# Nanobody variants against a putative Se/S carrier protein-like domain

The site on this target, a putative Se/S carrier protein-like domain-containing protein, mixes acidic side chains with nonpolar ones across a helix, strands and loops. A binder has to cover the nonpolar surface while compensating any charged group that it takes out of water.

Target sequence: MRKKERKIVITFRTTAEAIAMESQCQKEGIPGRLIPVPRQISSGCGLSWAMPADWEGDIGPWLEDRGLRWDKIGEYFI

Starting nanobody (VHH): QVQLVESGGGVVQPGRSLRLSCAASGFSISLFITGWYRQAPGKQRELVAYIRGLRGKTRYADSVKGRFTISRDNSKNTMYLQMNSLKPEDTAVYYCARLRSSSSDKNYWGQGTQVTVSS

Predicted starting complex, target first:
């Protein structure tokens, strides 16, 4: 049985936004991956970005500086 | 457009309480560093408290620890400052702000709200 972990989850309005997030994170070596949106979250797109909750960057400024768009961000136990 | 609008200031007697509100727009308050500064007449603007990031970590100036509490309601995109046991030296214009971070070189300020503590 997989242990649930606290993760930062970012949802998107479009698939294009989700792919842009993945591409930028891969380019910069940010840990994480796309997952199906957890049932706890209402979203316009079925994809979300899941990453470690202990990531040390400031996610808001990071997203703003790169012009990445998103719908919701939060910490979830998944 | 990043915008911050304070409310809740007023005139109160020493020992009383006030709660300031800061309505934010143009960004998600839960994702940035936001806080309160104050400026008394003839003095430099000083940090009072801030709250940072998704985890909501807080920091307070020594002069207000134990008396003031910063919080936020992310669903309303609003930050608060609960000010208890007010003293005359807390008299100032209070500003809410979105603070500079490693990725940004700019602070954003509200218009300020006056708090006066006097007999």
């Amino acid at each position: 049985m997989r242990k649930k972990e606290r993760k930062i989850v970012i949802t998107f309005r479009t698939t294009a936004e989700a792919i842009a997030m993945e591409s930028q994170c891969q380019k910069e070596g940010i840990p994480g991956r796309l997952i199906p949106v957890p049932r706890q979250i209402s979203s316009g797109c079925g994809l979300s970005w899941a990453m470690p909750a202990d990531w040390e960057g400031d996610i808001g400024p990071w997203l703003e500086d790169r012009g990445l768009r998103w719908d919701k961000i939060g910490e979830y136990f998944i | 457009q990043v915008q911050l609008v304070e409310s809740g200031g007023g005139v109160v007697q020493p020992g009383r309480s006030l709660r300031l509100s800061c309505a934010a727009s143009g960004f998600s308050i839960s994702l940035f560093i936001t806080g309160w500064y104050r400026q008394a007449p003839g003095k430099q603007r000083e940090l009072v408290a801030y709250i940072r990031g998704l985890r909501g970590k807080t920091r307070y100036a020594d002069s207000v620890k134990g008396r003031f509490t910063i919080s936020r309601d992310n669903s309303k995109n609003t930050m608060y400052l609960q000010m208890n046991s007010l003293k005359p030296e807390d008299t100032a214009v209070y500003y809410c702000a979105r603070l500079r971070s490693s990725s940004s070189d700019k602070n954003y300020w509200g218009q300020g709200t006056q708090v006066t503590v006097s007999s």

Structures and outcomes alike are computed, with no experiment to confirm them. Each design is one edit of the template, meaning the best design so far, and is compared with it. Numbering is sequential along each chain and follows no antibody scheme.

## L31K

The L31K mutation severely compromises predicted affinity for the target. In the template, Leu31 of CDR1 rests on target Trp70 and Ile73, and its backbone hydrogen-bonds to that of target Gly60. With lysine, no reliable pose emerges, plausibly because burying a charge on this nonpolar patch is costly.

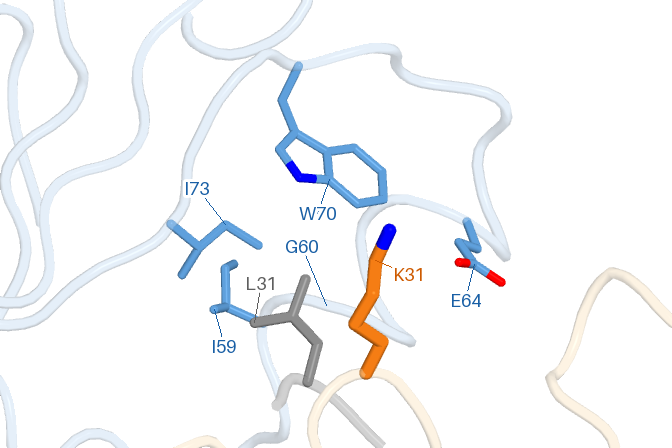
L31K, with the old side chain in gray, the new one in orange, and target residues including Gly60, Trp70 and Ile73 in blue. Throughout, dashed lines are the polar contacts of just the one model drawn; only those that persist from model to model count as bonds in the text.

## R55F

Once R55F is introduced, the nanobody is predicted to become a much weaker binder. Arg55 of CDR2 forms a salt bridge with target Glu75 and a hydrogen bond to the backbone of target Ala53. A phenyl ring can make neither, which may be why the variant cannot be placed with confidence.

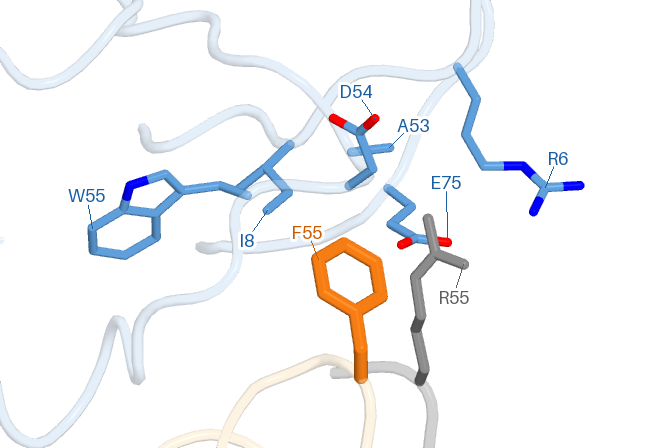
R55F with nearby target residues, including Arg6, Ala53 and Glu75.

## D105G

Here D105G raises predicted binding. Neither aspartate nor glycine holds a steady target contact at this CDR3 position, but binder Ser101 now settles against target Asp58. The benefit seems indirect: the edit may free the loop or remove an unwelcome negative charge near an acidic surface. This design becomes the template.

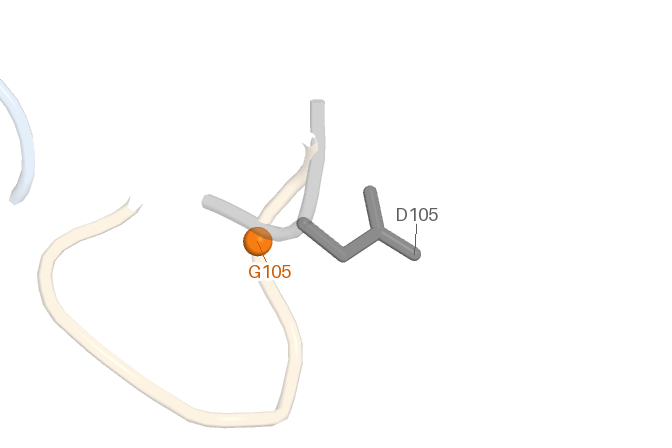
D105G, with no target residue close enough to be drawn.

## L54Y

The computed verdict on L54Y is that it strongly destabilizes binding. Leu54 of CDR2 lies against Ile8 and Ile73 on the target's strands, whereas the tyrosine variant finds no dependable pose. A larger ring with a polar tip probably fits these aliphatic side chains poorly.

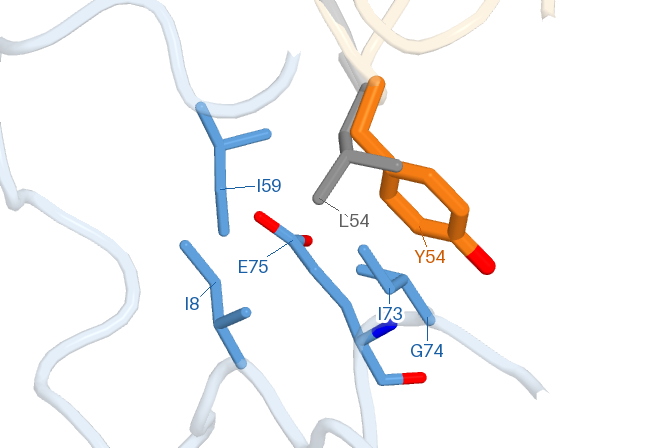
L54Y laid onto the template's pose, near target Ile8, Ile59 and Ile73.

## R55G

The R55G mutation is predicted to cost a great deal of affinity. In this template, binder Arg55 pairs with target Glu75 despite lying near the like charge of target Arg6. Glycine leaves the pose uncertain, suggesting that the salt bridge is worth more than any relief from repulsion.

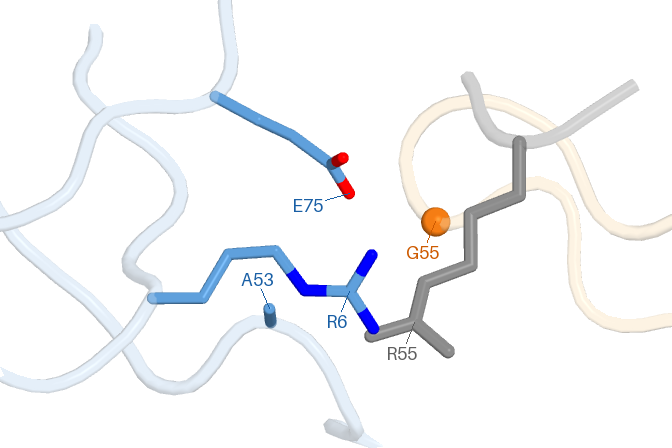
R55G beside target Arg6, Ala53 and Glu75.

## F32L

With F32L in place, the modelled binder becomes far weaker. Phe32 of CDR1 covers Gly60, Pro61 and Glu64 on the target helix, while leucine yields no trustworthy complex. Hydrophobicity alone appears insufficient, and a flat ring may suit the shallow surface that a glycine leaves on a helix.

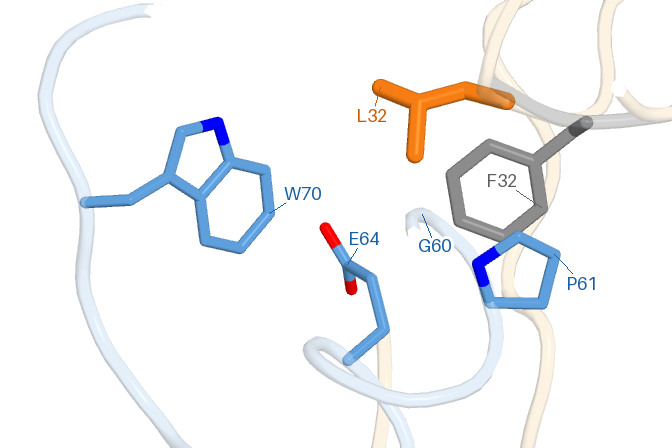
F32L with target Gly60, Pro61, Glu64 and Trp70.

## S101R

Here S101R sharply lowers predicted binding. Ser101 of CDR3 sits against target Asp58. Arginine could in principle pair with that acid, yet the variant has no convincing pose. The position may lack room for a long side chain, whatever its charge.

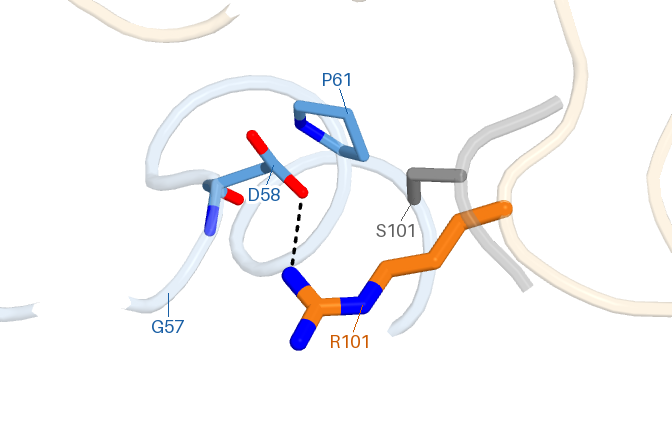
S101R near target Gly57, Asp58 and Pro61.

## L31V

The L31V variant is computed to be stabilizing for binding. Binder Val31 keeps leucine's backbone hydrogen bond to target Gly60 and its packing on target Trp70 and Ile73, and it also packs against target Ile59 and Gly60. The shorter, beta-branched side chain may nest more closely at the start of the helix. L31V joins D105G in the template.

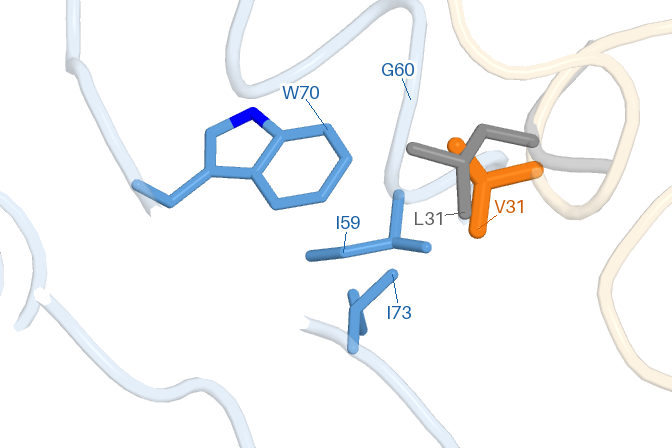
L31V among target Ile59, Gly60, Trp70 and Ile73.

## R52K

The R52K mutation greatly compromises expected affinity. Arg52 of CDR2 forms a salt bridge with target Asp58, which lysine only grazes. Binder Val31 also loses its backbone bond to target Gly60, and binder Ser101 comes off target Pro61. Since the charge is unchanged, arginine's reach and broad guanidinium group probably matter.

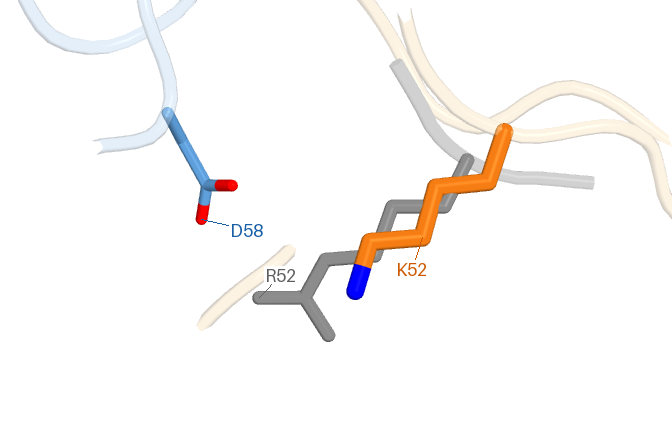
R52K opposite target Asp58.

## S104G

Once S104G is introduced, the nanobody is predicted to bind more tightly. Ser104 of CDR3 has no lasting target contact, and glycine only brushes target Pro61 and Asp65. The larger changes are in its neighbours: binder Ser101 leaves target Pro61 and hydrogen-bonds to target Asp58, while binder Ser103 packs against that aspartate and bonds to its backbone. Glycine's backbone freedom may let the loop aim both serines there. The template now carries D105G, L31V and S104G.

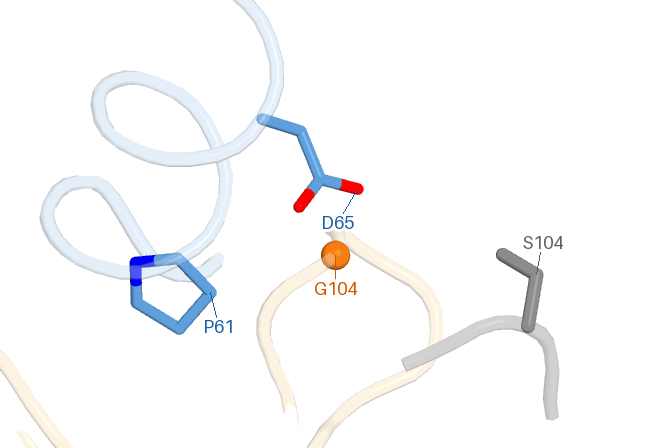
S104G near target Pro61 and Asp65, with the old binder laid onto the new pose.

## F32H

Here F32H lowers modelled binding. Histidine retains phenylalanine's packing on target Gly60 and Pro61 but loses that on target Glu64. A new contact between binder Ser103 and target Trp62 does not make up the difference. The smaller, more polar ring seems to cover the helix less well.

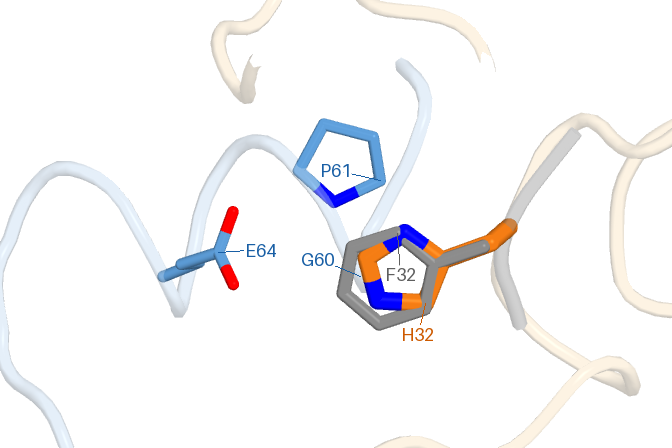
F32H against target Gly60, Pro61 and Glu64.

## V31F

For V31F, the predicted verdict is a large destabilization of binding. Binder Phe31 keeps the backbone bond to target Gly60 and contact with target Ile59 and Ile73, but trades packing on Gly60 and Trp70 for Gly74 and Glu75. The pose shifts: binder Phe32 leaves target Pro61 for Trp70, and binder Leu54 loses target Ile73 and Gly74. Although binder Ile33 and Ser101 pick up target Pro61, the bulky ring appears to displace its neighbours from better positions.

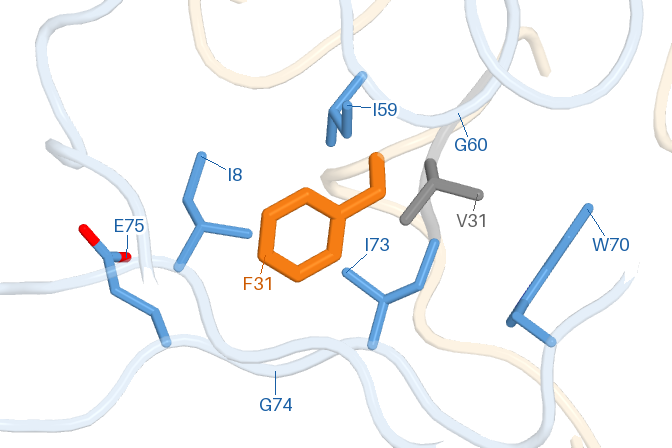
V31F with target residues including Ile8, Trp70, Ile73, Gly74 and Glu75.

## F32Y

The F32Y mutation compromises predicted affinity. Binder Tyr32 still lies on target Gly60 and Pro61, adds a hydrogen bond to the Gly60 backbone, and replaces packing on target Glu64 with a hydrogen bond. These bonds may not repay the cost of stripping water from the hydroxyl, so an interface that looks better connected can still rank lower.

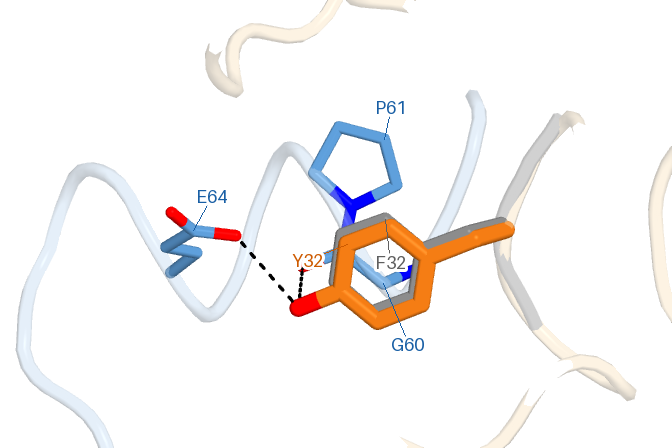
F32Y beside target Gly60, Pro61 and Glu64.

## R55I

With R55I, the nanobody is expected to become a weaker binder. Arginine both packs and forms a salt bridge with target Glu75, which isoleucine scarcely reaches. Binder Ser103 gains contact with target Trp62, but as with the other edits at position 55, the missing ion pair is the likely cost.

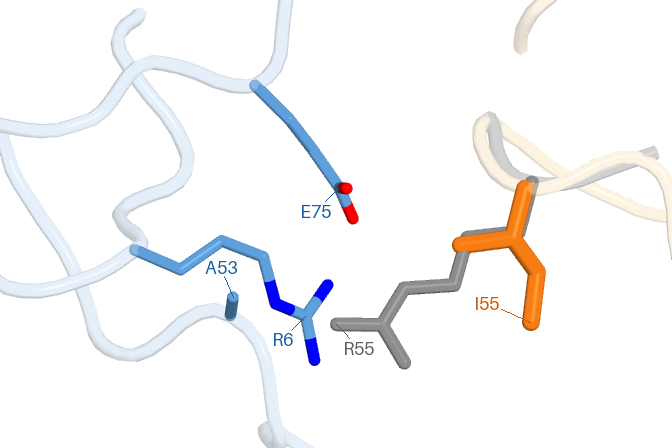
R55I with target Arg6, Ala53 and Glu75.

## R98Y

Here R98Y steeply lowers computed binding. Arg98 of CDR3 forms a salt bridge with target Glu64, while tyrosine holds no steady contact. The pose moves, separating binder Val31 from target Trp70 and binder Ser101 from target Asp58. Binder Phe32 reaches Trp70 instead, and binder Ser102 hydrogen-bonds to target Asp65, without restoring the ranking. The salt bridge may help set the nanobody's orientation.

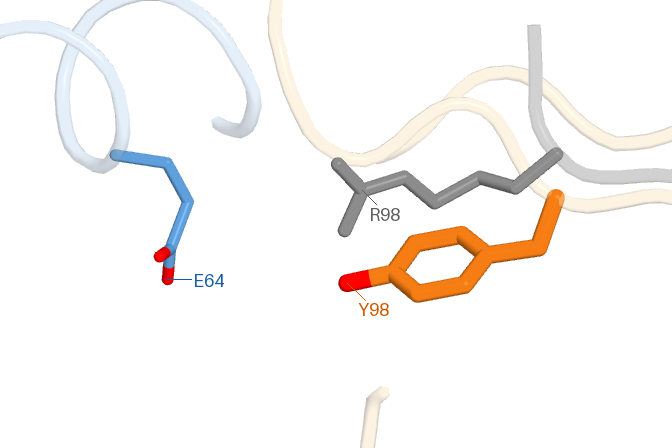
R98Y opposite target Glu64.

## S103D

The S103D variant is predicted to be destabilizing for binding. Binder Ser103 touches target Asp58 and hydrogen-bonds to its backbone, whereas aspartate makes no persistent contact. Binder Ser101 loses its bond to Asp58 and meets target Pro61, and the template's hydrogen bond from the Gly105 backbone to target Asp65 disappears. Repulsion between carboxylates probably unsettles the loop.

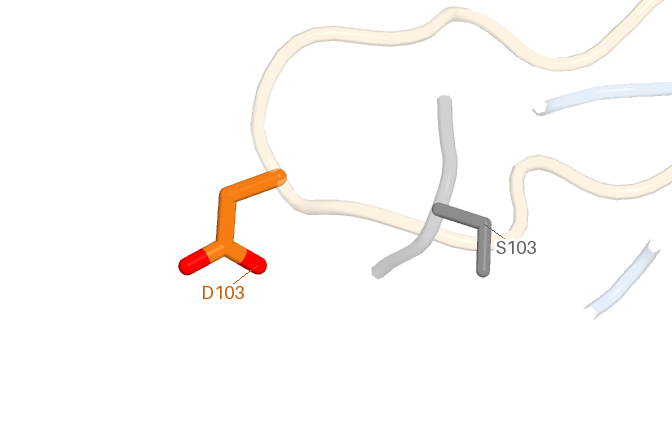
S103D, with the old binder laid onto the new pose and no target residue close enough to be drawn.

## R52L

The R52L mutation heavily compromises modelled affinity. The salt bridge to target Asp58 goes, leucine finds no stable partner, and binder Leu54 slips off target Gly74. Together with R52K, this suggests that the position needs both arginine's charge and its geometry.

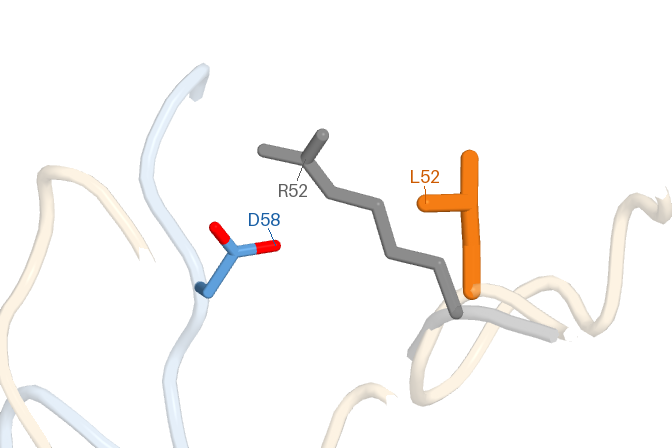
R52L near target Asp58.

## S101D

Once S101D is introduced, predicted binding becomes far weaker. Serine's hydrogen bond and packing with target Asp58 vanish, and aspartate makes no steady contact of its own. Binder Ser103 also releases Asp58 and binder Gly105 releases target Asp65, although binder Arg55 gains a bond to the backbone of target Ala53. Charge repulsion is a likely cause, and the arginine result suggests that this position prefers a small, neutral residue.

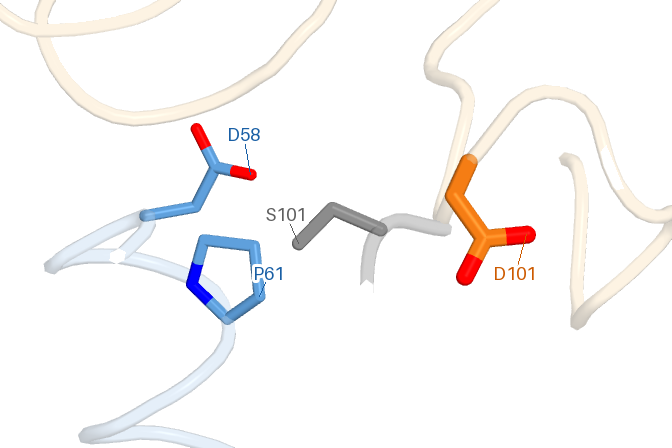
S101D with target Asp58 and Pro61.

## L54F

Here L54F lowers predicted binding. Phenylalanine keeps leucine's contact with target Ile8 but exchanges target Ile73 and Gly74 for Ile59 and Glu75, while binder Arg55 gains a hydrogen bond to the backbone of target Ala53. As with tyrosine, a rigid ring seems to match the strand surface less well than leucine does.

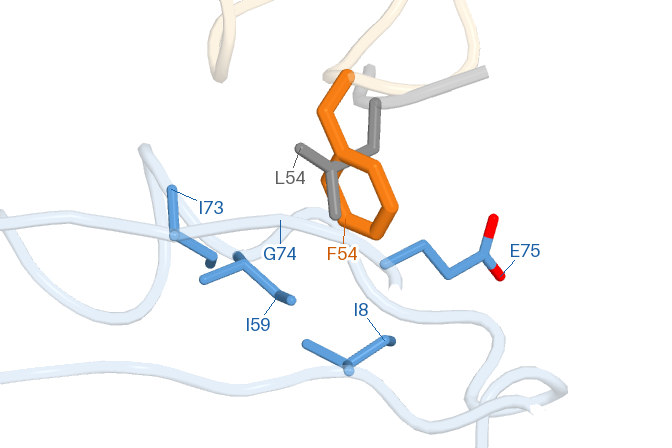
L54F among target Ile8, Ile59, Ile73, Gly74 and Glu75.

## What this target wants from a binder

The best design in the series carries L31V, S104G and D105G. It ranks far above the start, and its interface is predicted with confidence.

Final sequence: QVQLVESGGGVVQPGRSLRLSCAASGFSISVFITGWYRQAPGKQRELVAYIRGLRGKTRYADSVKGRFTISRDNSKNTMYLQMNSLKPEDTAVYYCARLRSSSGGKNYWGQGTQVTVSS

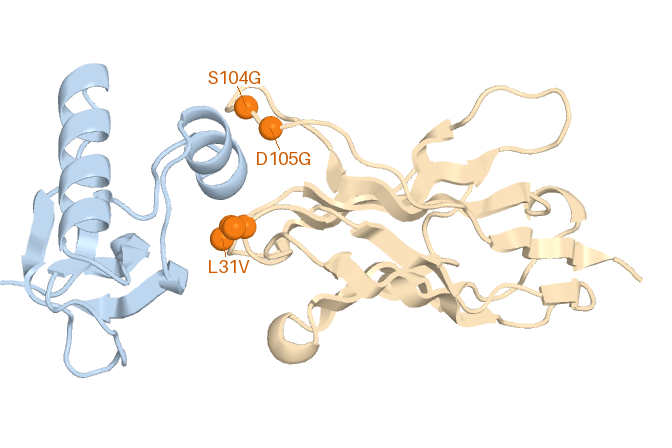
The whole final complex, with the target in pale blue, the binder in pale orange, and L31V, S104G and D105G as orange spheres.

The predictions favor a closely fitted nonpolar core. Binder position 31 does best with a compact valine among target Ile59, Trp70 and Ile73, its backbone bonded to target Gly60. Position 32 prefers a plain phenyl ring on the target helix, and position 54 prefers leucine against target Ile8 and Ile73.

Around this core, they favor binder arginines paired with target acids: Arg52 with Asp58, Arg55 with Glu75, and Arg98 with Glu64. In CDR3, they favor serines at 101 and 103 that hydrogen-bond to target Asp58, followed by glycines at 104 and 105 that probably let the loop conform to the surface.

The predictions argue against charge or bulk at binder position 31, polar rings or leucine at 32, aromatics at 54, and aspartate at 101, 103 or 105. Positive charge is favored only where its geometry fits, since lysine does not stand in for Arg52 and an extra arginine at 101 is predicted to weaken binding greatly.